The target is Immunity protein 68 from Bacillales: MLKRKWEKNMYISKWWGDLIGGSDDSLALVDYLEQLDSTNVTLNQILKDLGLDVLLSEGDLKSGGSIGFDIKNANGTFRAELDIACSALIDLSAIVLESQKSGYVDLHDLDEDRKSRKLYIDASEEKRNLLRDELYKFSRDPLAYELAELVPVDDMKELAEKEKMIADELAPLS

The starting antibody Fv, numbered sequentially along each chain: VH: EVQLVESGGGLVQPGGSLRLSCEASEIALSFSDMNWVRQAPGKGLEWVSIIQPRGKTYYADSVKGRFTISRDNSKNTMYLQMNSLRAEDTAVYYCARLHWTDYFDFWGQGTLVTVSS VL: QSVLTQPPSVSAAPGQKVTISCSGSSSNIGDNDVSWYQQLPGTAPKLLIYDNNKRPSGIPDRFSGSKSGTSATLGITGLQTGDEADYYCGTFDDSLDAYVFGGGTKLTVL

Modelled complex:
């Protein structure tokens, strides 16, 4: 089905399917989630598997390039890449919010070509605060990010507004 | 500024084939809904096909089974392979970006395809 | 025949105003936002109005759009000879699972 923007199976359906969740990098992220042996996973493990934990600890996502990680399937282990690290973090933050709101995220709801598989993501307050803070950094200065070289200025402003909303809900400021 | 540049138009006989190209700059196809829109001489606009950022493709009924949209992200270039061409396919073919709230905000200059004996 | 119906032509003198109608159905204009495109002679279409009534940067406020029910309207005030063009409405059609355009309206400025 060509038009996906109002699939209402998810809390995040109001944002998912365009610049959030609608790219080739989004599919690589869903491939990673699909290969997980367990349906129960921690946000910390996801960050480590994707190499985002190192990238976040060493600086910011503004000048980060591609991130490489392994995908395992029945045919073996293959090297995959996320071309834009900040886009990957944005997609992941939305997925974590869905799991938080609904108790799970279903791979079929993220990509209609996938079989239904519910993942239960355990995200500590500390790790949710980490994602929120990075989304706020993006939303305050979206044109400073590498993604702005690939996406028109007005689209980046719309993305920044959506990301601020996700950040606000993911971990409300105390 | 965003630029979309079509090429590959020309004269072809009915039943023939032709491949169009659209090279994009200042916008990445991996983040864009890219489309072909055509306009027959003296006629209106007709949507033809879309390739989504994820690589999924959709077609107008009038071209299904004959046309194939594709892209090469490393060249930031979209293609339209047109087979079994008919006189009714004679048109200027535009490359266009569809914004995710469903409007065409960037257009190329067009390339003319003429299907004639 | 176009899924969206527009008058084939409209005309008015410089300085006057015109409206161009676009008539559809519940599966297109009724459920989806409307955009308008201007095509000057010998050129590619250009976005004029999006999301029913919004103007992109660089489009003067004498161009306006509105939507009611299954119909949309483009308004042009203070007509100039440079406004002489073809105008198209467009929207998504849920039943066709496709983007559709109106048949176009030729504006003549007399």
């Amino acid at each position: 089905m060509l038009k996906r923007k109002w699939e209402k199976n998810m809390y995040i359906s109001k944002w998912w399917g365009d610049l959030i969740g609608g790219s080739d990098d989004s599919l690589a992220l869903v491939d990673y989630l699909e290969q997980l042996d367990s349906t129960n996973v921690t946000l910390n493990q996801i960050l480590k598997d994707l190499g985002l934990d190192v990238l976040l600890s060493e600086g910011d996502l503004k000048s980060g390039g591609s991130i490489g990680f392994d995908i395992k399937n029945a045919n073996g282990t293959f090297r995959a890449e996320l071309d834009i690290a900040c886009s990957a973090l944005i997609d992941l933050s939305a997925i974590v919010l869905e799991s938080q709101k609904s108790g799970y995220v279903d791979l079929h709801d993220l990509d209609e070509d996938r079989k239904s598989r519910k993942l239960y993501i355990d995200a500590s307050e500390e790790k949710r605060n980490l994602l929120r803070d990075e989304l706020y950094k993006f939303s305050r200065d979206p044109l400073a990010y590498e993604l702005a070289e690939l996406v028109p200025v007005d689209d980046m402003k719309e993305l920044a507004e959506k990301e601020k909303m996700i950040a606000d809900e993911l971990a409300p400021l105390s | 500024e965003v630029q979309l540049v079509e090429s590959g138009g020309g004269l072809v006989q009915p039943g023939g084939s032709l491949r169009l190209s659209c090279e994009a700059s200042e916008i990445a196809l991996s983040f864009s809904d890219m489309n072909w829109v055509r306009q027959a001489p003296g006629k209106g606009l007709e949507w033809v096909s879309i390739i989504q950022p994820r690589g999924k493709t959709y077609y107008a009924d009038s071209v299904k089974g004959r046309f194939t949209i594709s892209r090469d992200n490393s060249k930031n270039t979209m293609y339209l392979q047109m087979n079994s061409l008919r006189a009714e396919d004679t048109a200027v073919y535009y490359c266009a970006r569809l914004h995710w709230t469903d409007y065409f905000d960037f257009w190329g200059q067009g390339t003319l395809v003429t299907v004639s004996s | 025949q176009s899924v969206l119906t527009q008058p084939p032509s409209v005309s008015a003198a410089p300085g006057q105003k015109v409206t161009i109608s676009c008539s559809g159905s519940s599966s297109n204009i009724g459920d989806n936002d409307v955009s308008w495109y201007q095509q000057l002679p010998g050129t590619a279409p250009k976005l004029l109005i999006y999301d029913n009534n919004k103007r992109p940067s660089g489009i003067p406020d004498r161009f306006s759009g509105s939507k009611s029910g299954t119909s949309a309207t483009l308004g042009i005030t203070g007509l100039q000879t440079g406004d002489e063009a073809d105008y198209y409405c467009g929207t998504f059609d849920d039943s066709l699972d496709a983007y559709v355009f109106g048949g176009g309206t030729k504006l003549t400025v007399l």

All structures and binding changes here are computed predictions, not measurements.

## Mutant 1

Q: Heavy-chain A28 packs against and hydrogen-bonds to target L150, P53 rests on target G22, and Y58 covers target M1 and L2, bonding to M1's backbone. Is heavy-chain A28→V + P53→L + Y58→I harmful or helpful to the complex?

A: Very harmful, the prediction says. No reliable pose emerges, and no single substitution can be blamed. The starting design remains the incumbent, our best so far.

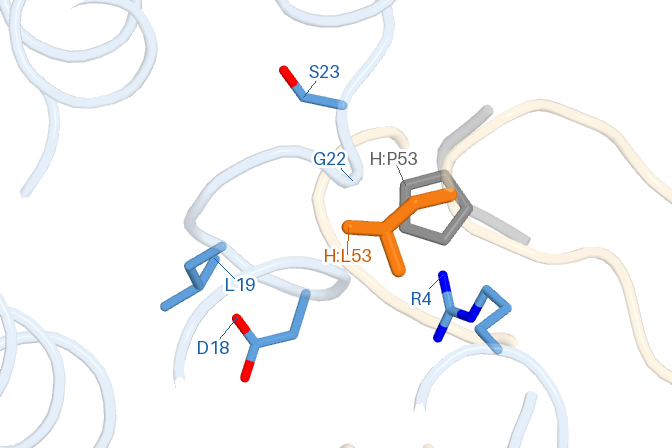
Heavy-chain P53→L near target G22 and S23, with the old side chain gray, the new one orange and target residues blue. Each close-up shows one of several predicted models, with close polar atoms joined by dashes; only those that persist from model to model count as bonds in the text.

## Mutant 2

Q: For heavy-chain P53→Y alone, replacing the proline against target G22, which way does binding move?

A: Sharply downward in the model, with no dependable pose. Tyrosine may be too bulky so near the target's backbone, or the loop may need proline's rigidity.

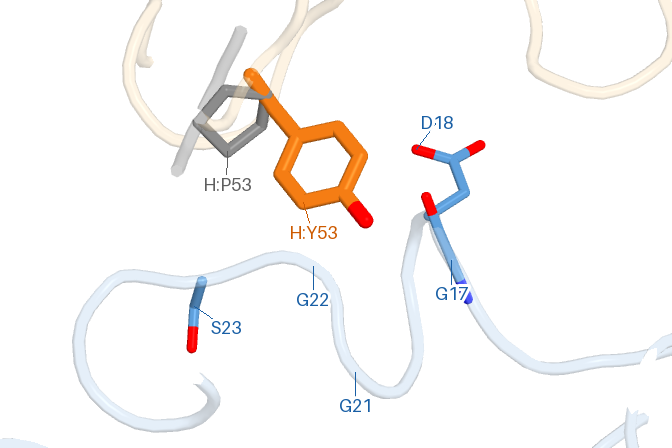
Heavy-chain P53→Y beside target D18, G21 and G22.

## Mutant 3

Q: Heavy-chain K56 forms salt bridges with target E112 and D113. Does K56→Q make a weaker binder?

A: Yes, far weaker by prediction, and its placement becomes uncertain. Glutamine is polar but uncharged, so this acidic loop probably needs a positive partner.

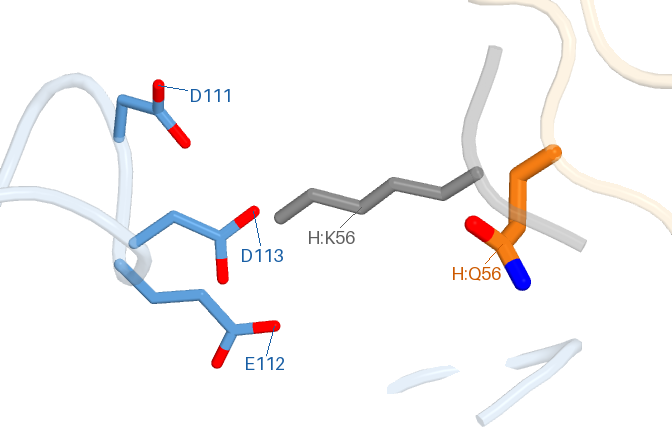
Heavy-chain K56→Q with target D111, E112 and D113.

## Mutant 4

Q: Heavy-chain W100 lies against target D18, L19 and D155. Does W100→P harm or help?

A: It harms predicted binding. Proline reaches only target D18. It probably cannot replace tryptophan's broad surface, and may also bend the loop.

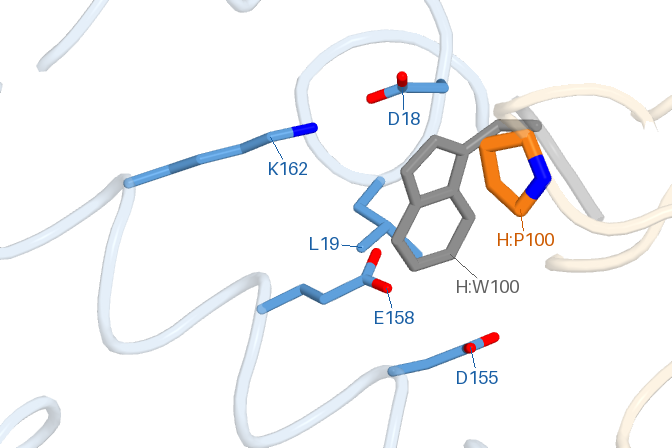
Heavy-chain W100→P near target D18, L19 and D155.

## Mutant 5

Q: Heavy-chain F31 nestles among target L19, S23, I84, L147 and V151. In which direction does F31→L take binding?

A: Downward, as computed. Leucine trades those contacts for target L150. Being hydrophobic seems insufficient here: the pocket probably needs the ring's size and shape.

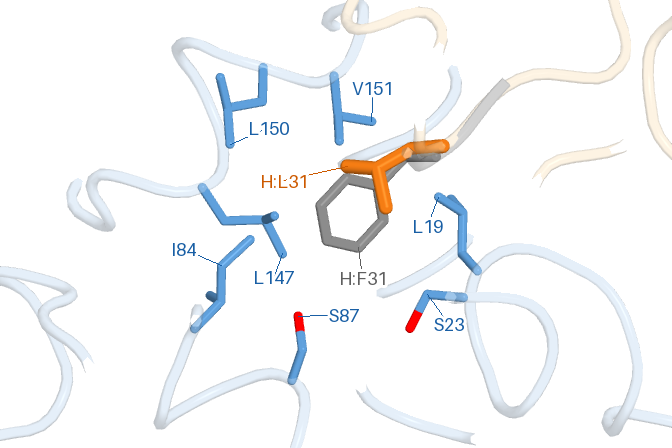
Heavy-chain F31→L among target L19, I84, L147, L150 and V151.

## Mutant 6

Q: Heavy-chain A28 holds target L150, Y103 grazes target E158, and F106 leans on target P152. Does heavy-chain A28→V + Y103→P + F106→Y weaken binding?

A: Yes, greatly, according to the model, which finds no convincing pose. Proline might distort CDR-H3, or valine might crowd the backbone bond to target L150, but neither is tested alone.

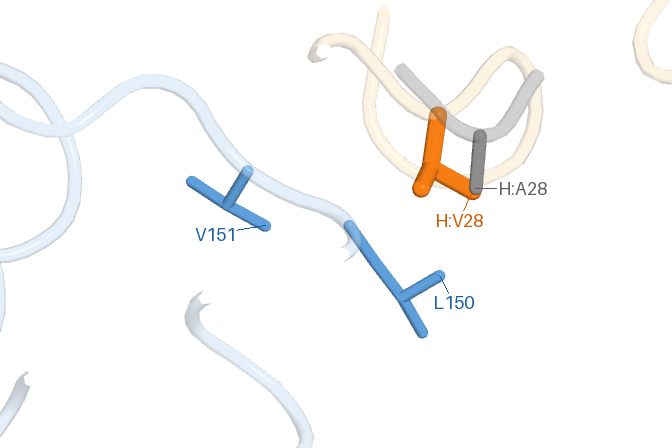
Heavy-chain A28→V beside target L150 and V151.

## Mutant 7

Q: Heavy-chain R54 pairs with target D111, bonds to the backbone of G21 and L110, and touches G22, S23 and L27. Heavy-chain Y58 covers target M1 and L2, and light-chain F92 covers target L2 and K3. Is heavy-chain R54→K + heavy-chain Y58→W + light-chain F92→Y harmful or helpful?

A: Harmful, by prediction. Lysine keeps the backbone bonds but loses the salt bridge, tryptophan retains only packing against target M1, and tyrosine lets go of target K3. Several modest losses may add up.

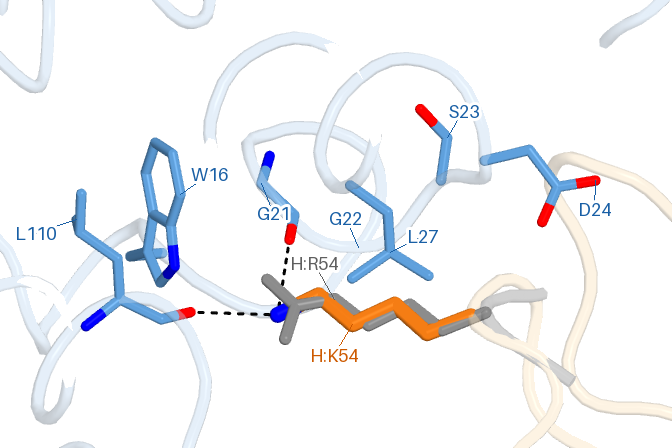
Heavy-chain R54→K with target G21, G22, L27 and L110.

## Mutant 8

Q: Heavy-chain P53 and R54 both meet target G22, while heavy-chain R54 and R97 form salt bridges with target D111 and D155, respectively. Where does heavy-chain P53→Y + R54→G + R97→P send binding?

A: Steeply downward in the prediction, leaving no trustworthy pose. P53→Y does this by itself, so we cannot tell what removing the arginines costs.

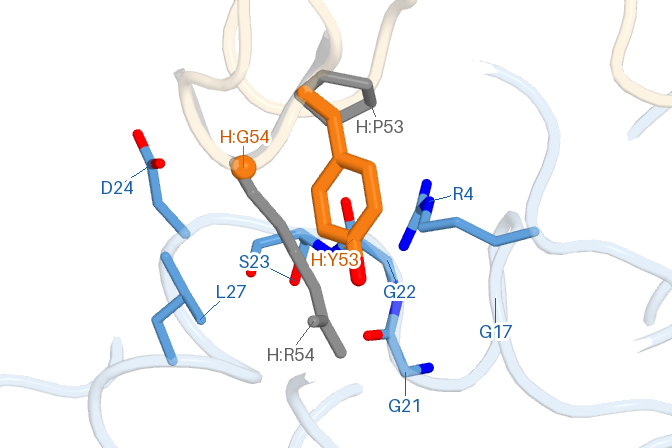
Heavy-chain R54→G + P53→Y, laid onto the earlier design's pose, near target G22, S23 and L27.

## Mutant 9

Q: Heavy-chain I27 touches target P152, P53 touches target G22, and Y58 touches target M1 and L2. Does heavy-chain I27→F + P53→N + Y58→M make a weaker binder?

A: Yes, it is predicted to be weaker. Phenylalanine keeps target P152, and asparagine adds hydrogen bonds to the backbone of target D18 and G22. Methionine makes no lasting contact, however, and that loss, or the loss of proline's rigidity, may outweigh the new bonds.

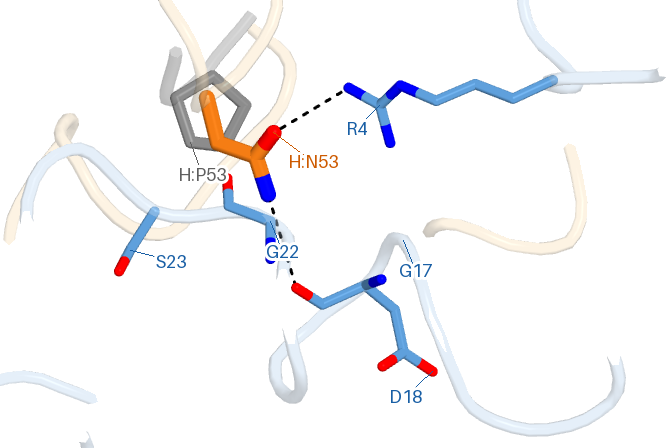
Heavy-chain P53→N beside target D18 and G22.

## Mutant 10

Q: Heavy-chain S30 only brushes target S23 and D24. Is S30→D harmful or helpful?

A: Neither; the predicted effect is roughly neutral, and the incumbent stays. Aspartate gains packing and a backbone hydrogen bond with target D24, but its charge sits near target D24 and D83. Repulsion may cancel the gain.

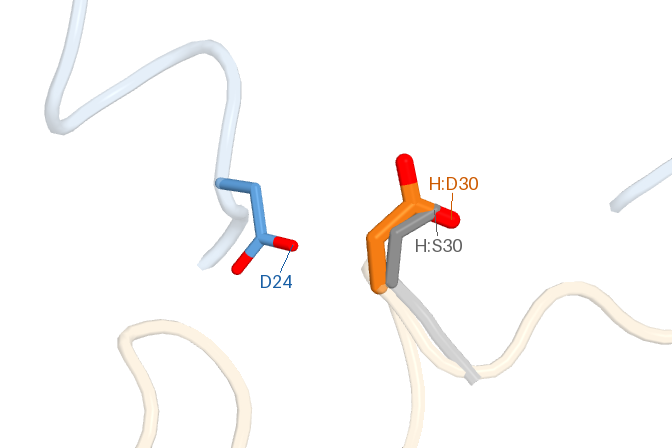
Heavy-chain S30→D next to target D24.

## Mutant 11

Q: Heavy-chain A28 holds target L150, heavy-chain Y103 skims target E158, and light-chain Y99 has no consistent contact. For heavy-chain A28→S + heavy-chain Y103→A + light-chain Y99→W, which way does binding move?

A: Upward: predicted binding improves, and this mutant becomes the incumbent. Serine keeps the backbone bond and packing with target L150, while neither alanine nor tryptophan steadily touches the target. These contacts do not explain the gain, and all three substitutions go forward together.

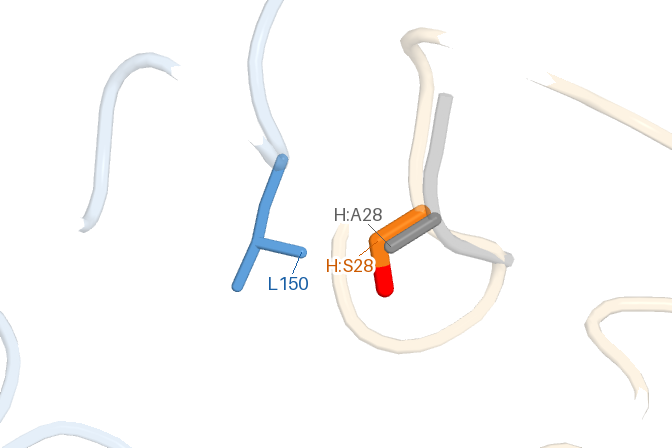
Heavy-chain A28→S beside target L150.

## Mutant 12

Q: Heavy-chain D102 forms a salt bridge with target K3. Does D102→E weaken the new incumbent?

A: No, modelled binding is about the same, and the substitution is not kept. Glutamate preserves the bridge and adds packing against target K3, suggesting that either acid's length will serve.

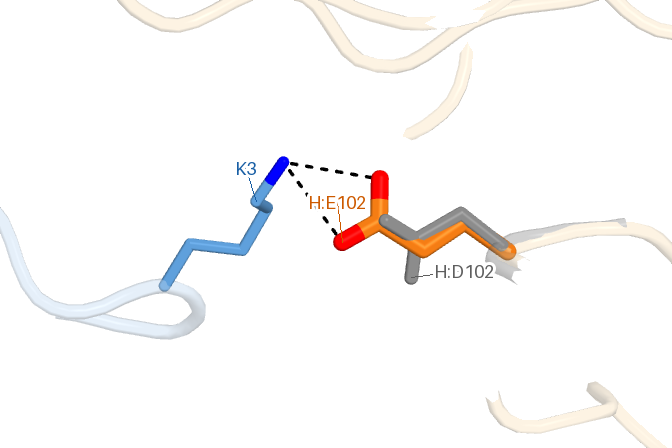
Heavy-chain D102→E with target K3.

## Mutant 13

Q: Heavy-chain F106 rests on target P152. Does F106→D harm or help the complex?

A: It does great harm in the prediction. Aspartate makes no stable contact, although heavy-chain R97 now touches target P152. Aromatic rings pack well against proline, and a negative charge probably suits this nonpolar spot poorly.

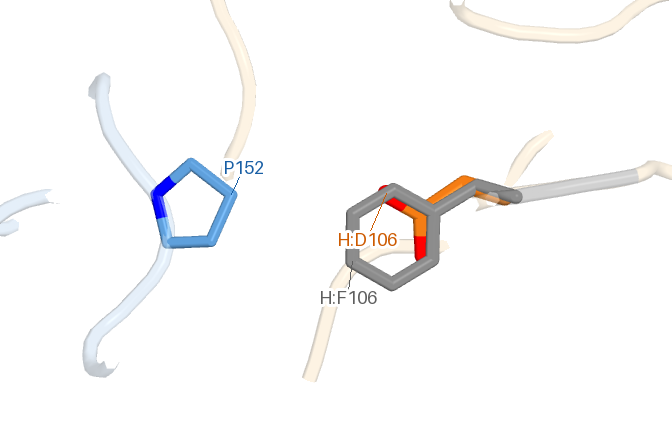
Heavy-chain F106→D near target P152.

## Mutant 14

Q: Heavy-chain I27 meets target P152, heavy-chain S28 bonds to target L150, and light-chain D94 grazes target K5. In which direction does heavy-chain I27→K + heavy-chain S28→T + light-chain D94→T move binding?

A: Downward: computed binding deteriorates. The pose shifts, with lysine pairing with target E146 and touching D83, I84 and L150. Heavy-chain T28 loses the backbone bond, and light-chain T94 just brushes target M1. The new contacts apparently fail to repay the lost ones.

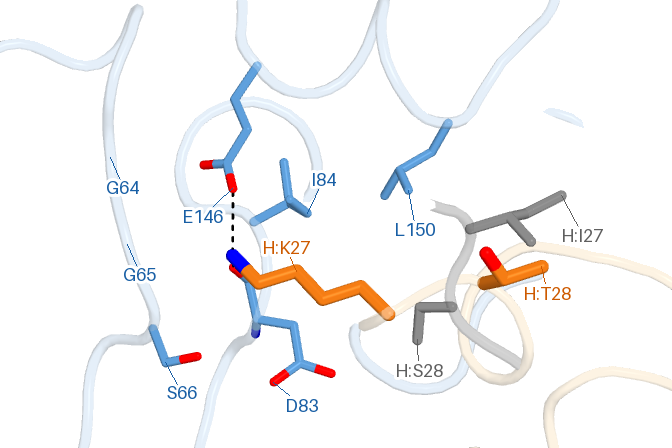
Heavy-chain I27→K + S28→T, with the old binder laid onto the new pose, near target D83, I84, E146 and L150.

## Mutant 15

Q: Heavy-chain H99 hydrogen-bonds to target D155. Does H99→G make a weaker binder?

A: No, a stronger one by prediction, and it becomes the incumbent. Glycine has no persistent contact, but heavy-chain I27 and F31 gain target V151, and heavy-chain S30 gains a hydrogen bond to target D24. Meanwhile heavy-chain F31 loses target L19 and S87, and heavy-chain W100 loses its bond to target E158. A small, flexible residue may let the neighbouring loops settle better overall.

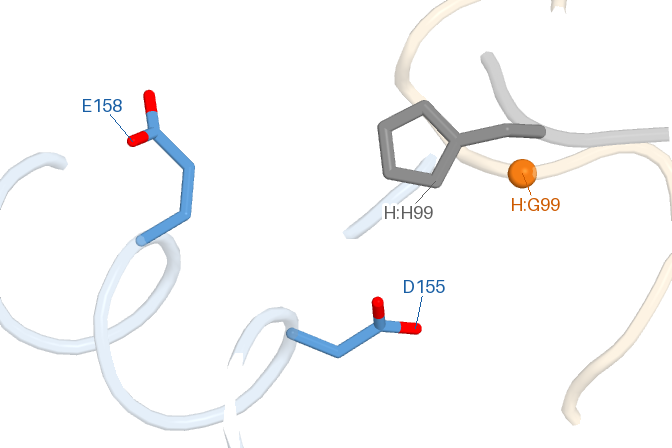
Heavy-chain H99→G near target D155 and E158.

## Mutant 16

Q: Heavy-chain S30 now packs against target D24 and hydrogen-bonds to it, including backbone to backbone. Is S30→R harmful or helpful?

A: Severely harmful, the model predicts. Arginine forms salt bridges with target D25 and D83 but leaves D24, and heavy-chain R71 loses its own bridge to that residue. Since the shorter aspartate is tolerated in mutant 10, bulk probably outweighs favorable charge here.

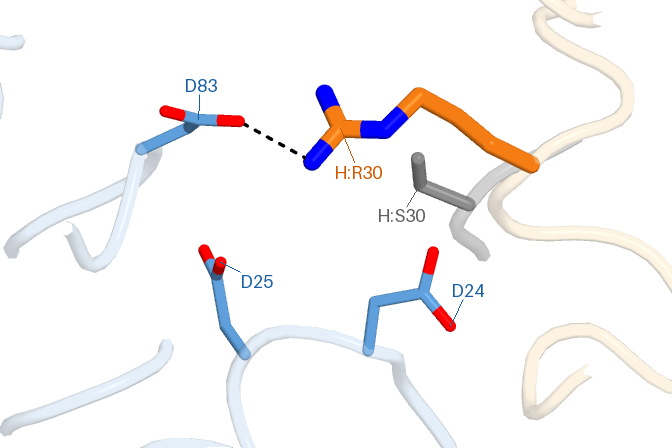
Heavy-chain S30→R among target D24, D25 and D83.

## What this target wants

The best design is mutant 15, carrying heavy-chain A28→S + H99→G + Y103→A and light-chain Y99→W. It is predicted to bind far better than the start, with a confidently modelled interface.

Its sequence: VH: EVQLVESGGGLVQPGGSLRLSCEASEISLSFSDMNWVRQAPGKGLEWVSIIQPRGKTYYADSVKGRFTISRDNSKNTMYLQMNSLRAEDTAVYYCARLGWTDAFDFWGQGTLVTVSS VL: QSVLTQPPSVSAAPGQKVTISCSGSSSNIGDNDVSWYQQLPGTAPKLLIYDNNKRPSGIPDRFSGSKSGTSATLGITGLQTGDEADYYCGTFDDSLDAWVFGGGTKLTVL

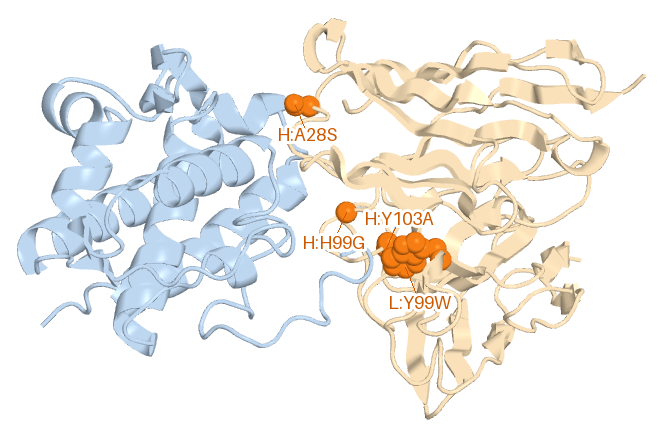
The whole final complex, with the target pale blue, the binder pale orange and side chains that differ from the start as orange spheres.

The predictions favor aromatic rings on the target's nonpolar patches: heavy-chain F31 among target I84, L147 and V151, heavy-chain W100 over target L19, and heavy-chain F106 on target P152. Heavy-chain Y58 and light-chain F92 cover the target's N-terminus, though neither is tested alone.

They also favor positive partners for the target's acids, most clearly heavy-chain K56 at target D113. Heavy-chain R71 and R97 likewise pair with target D24 and D155.

Where the backbones come close, compact residues fare best: heavy-chain S28 at target L150, S30 at target D24, and P53 at target G22. Glycine is preferred to histidine at heavy-chain 99, even at the cost of a hydrogen bond. The predictions argue against bulk at heavy-chain 30 and 53, against removing the charge at 56, and against giving up the rings at 31, 100 and 106.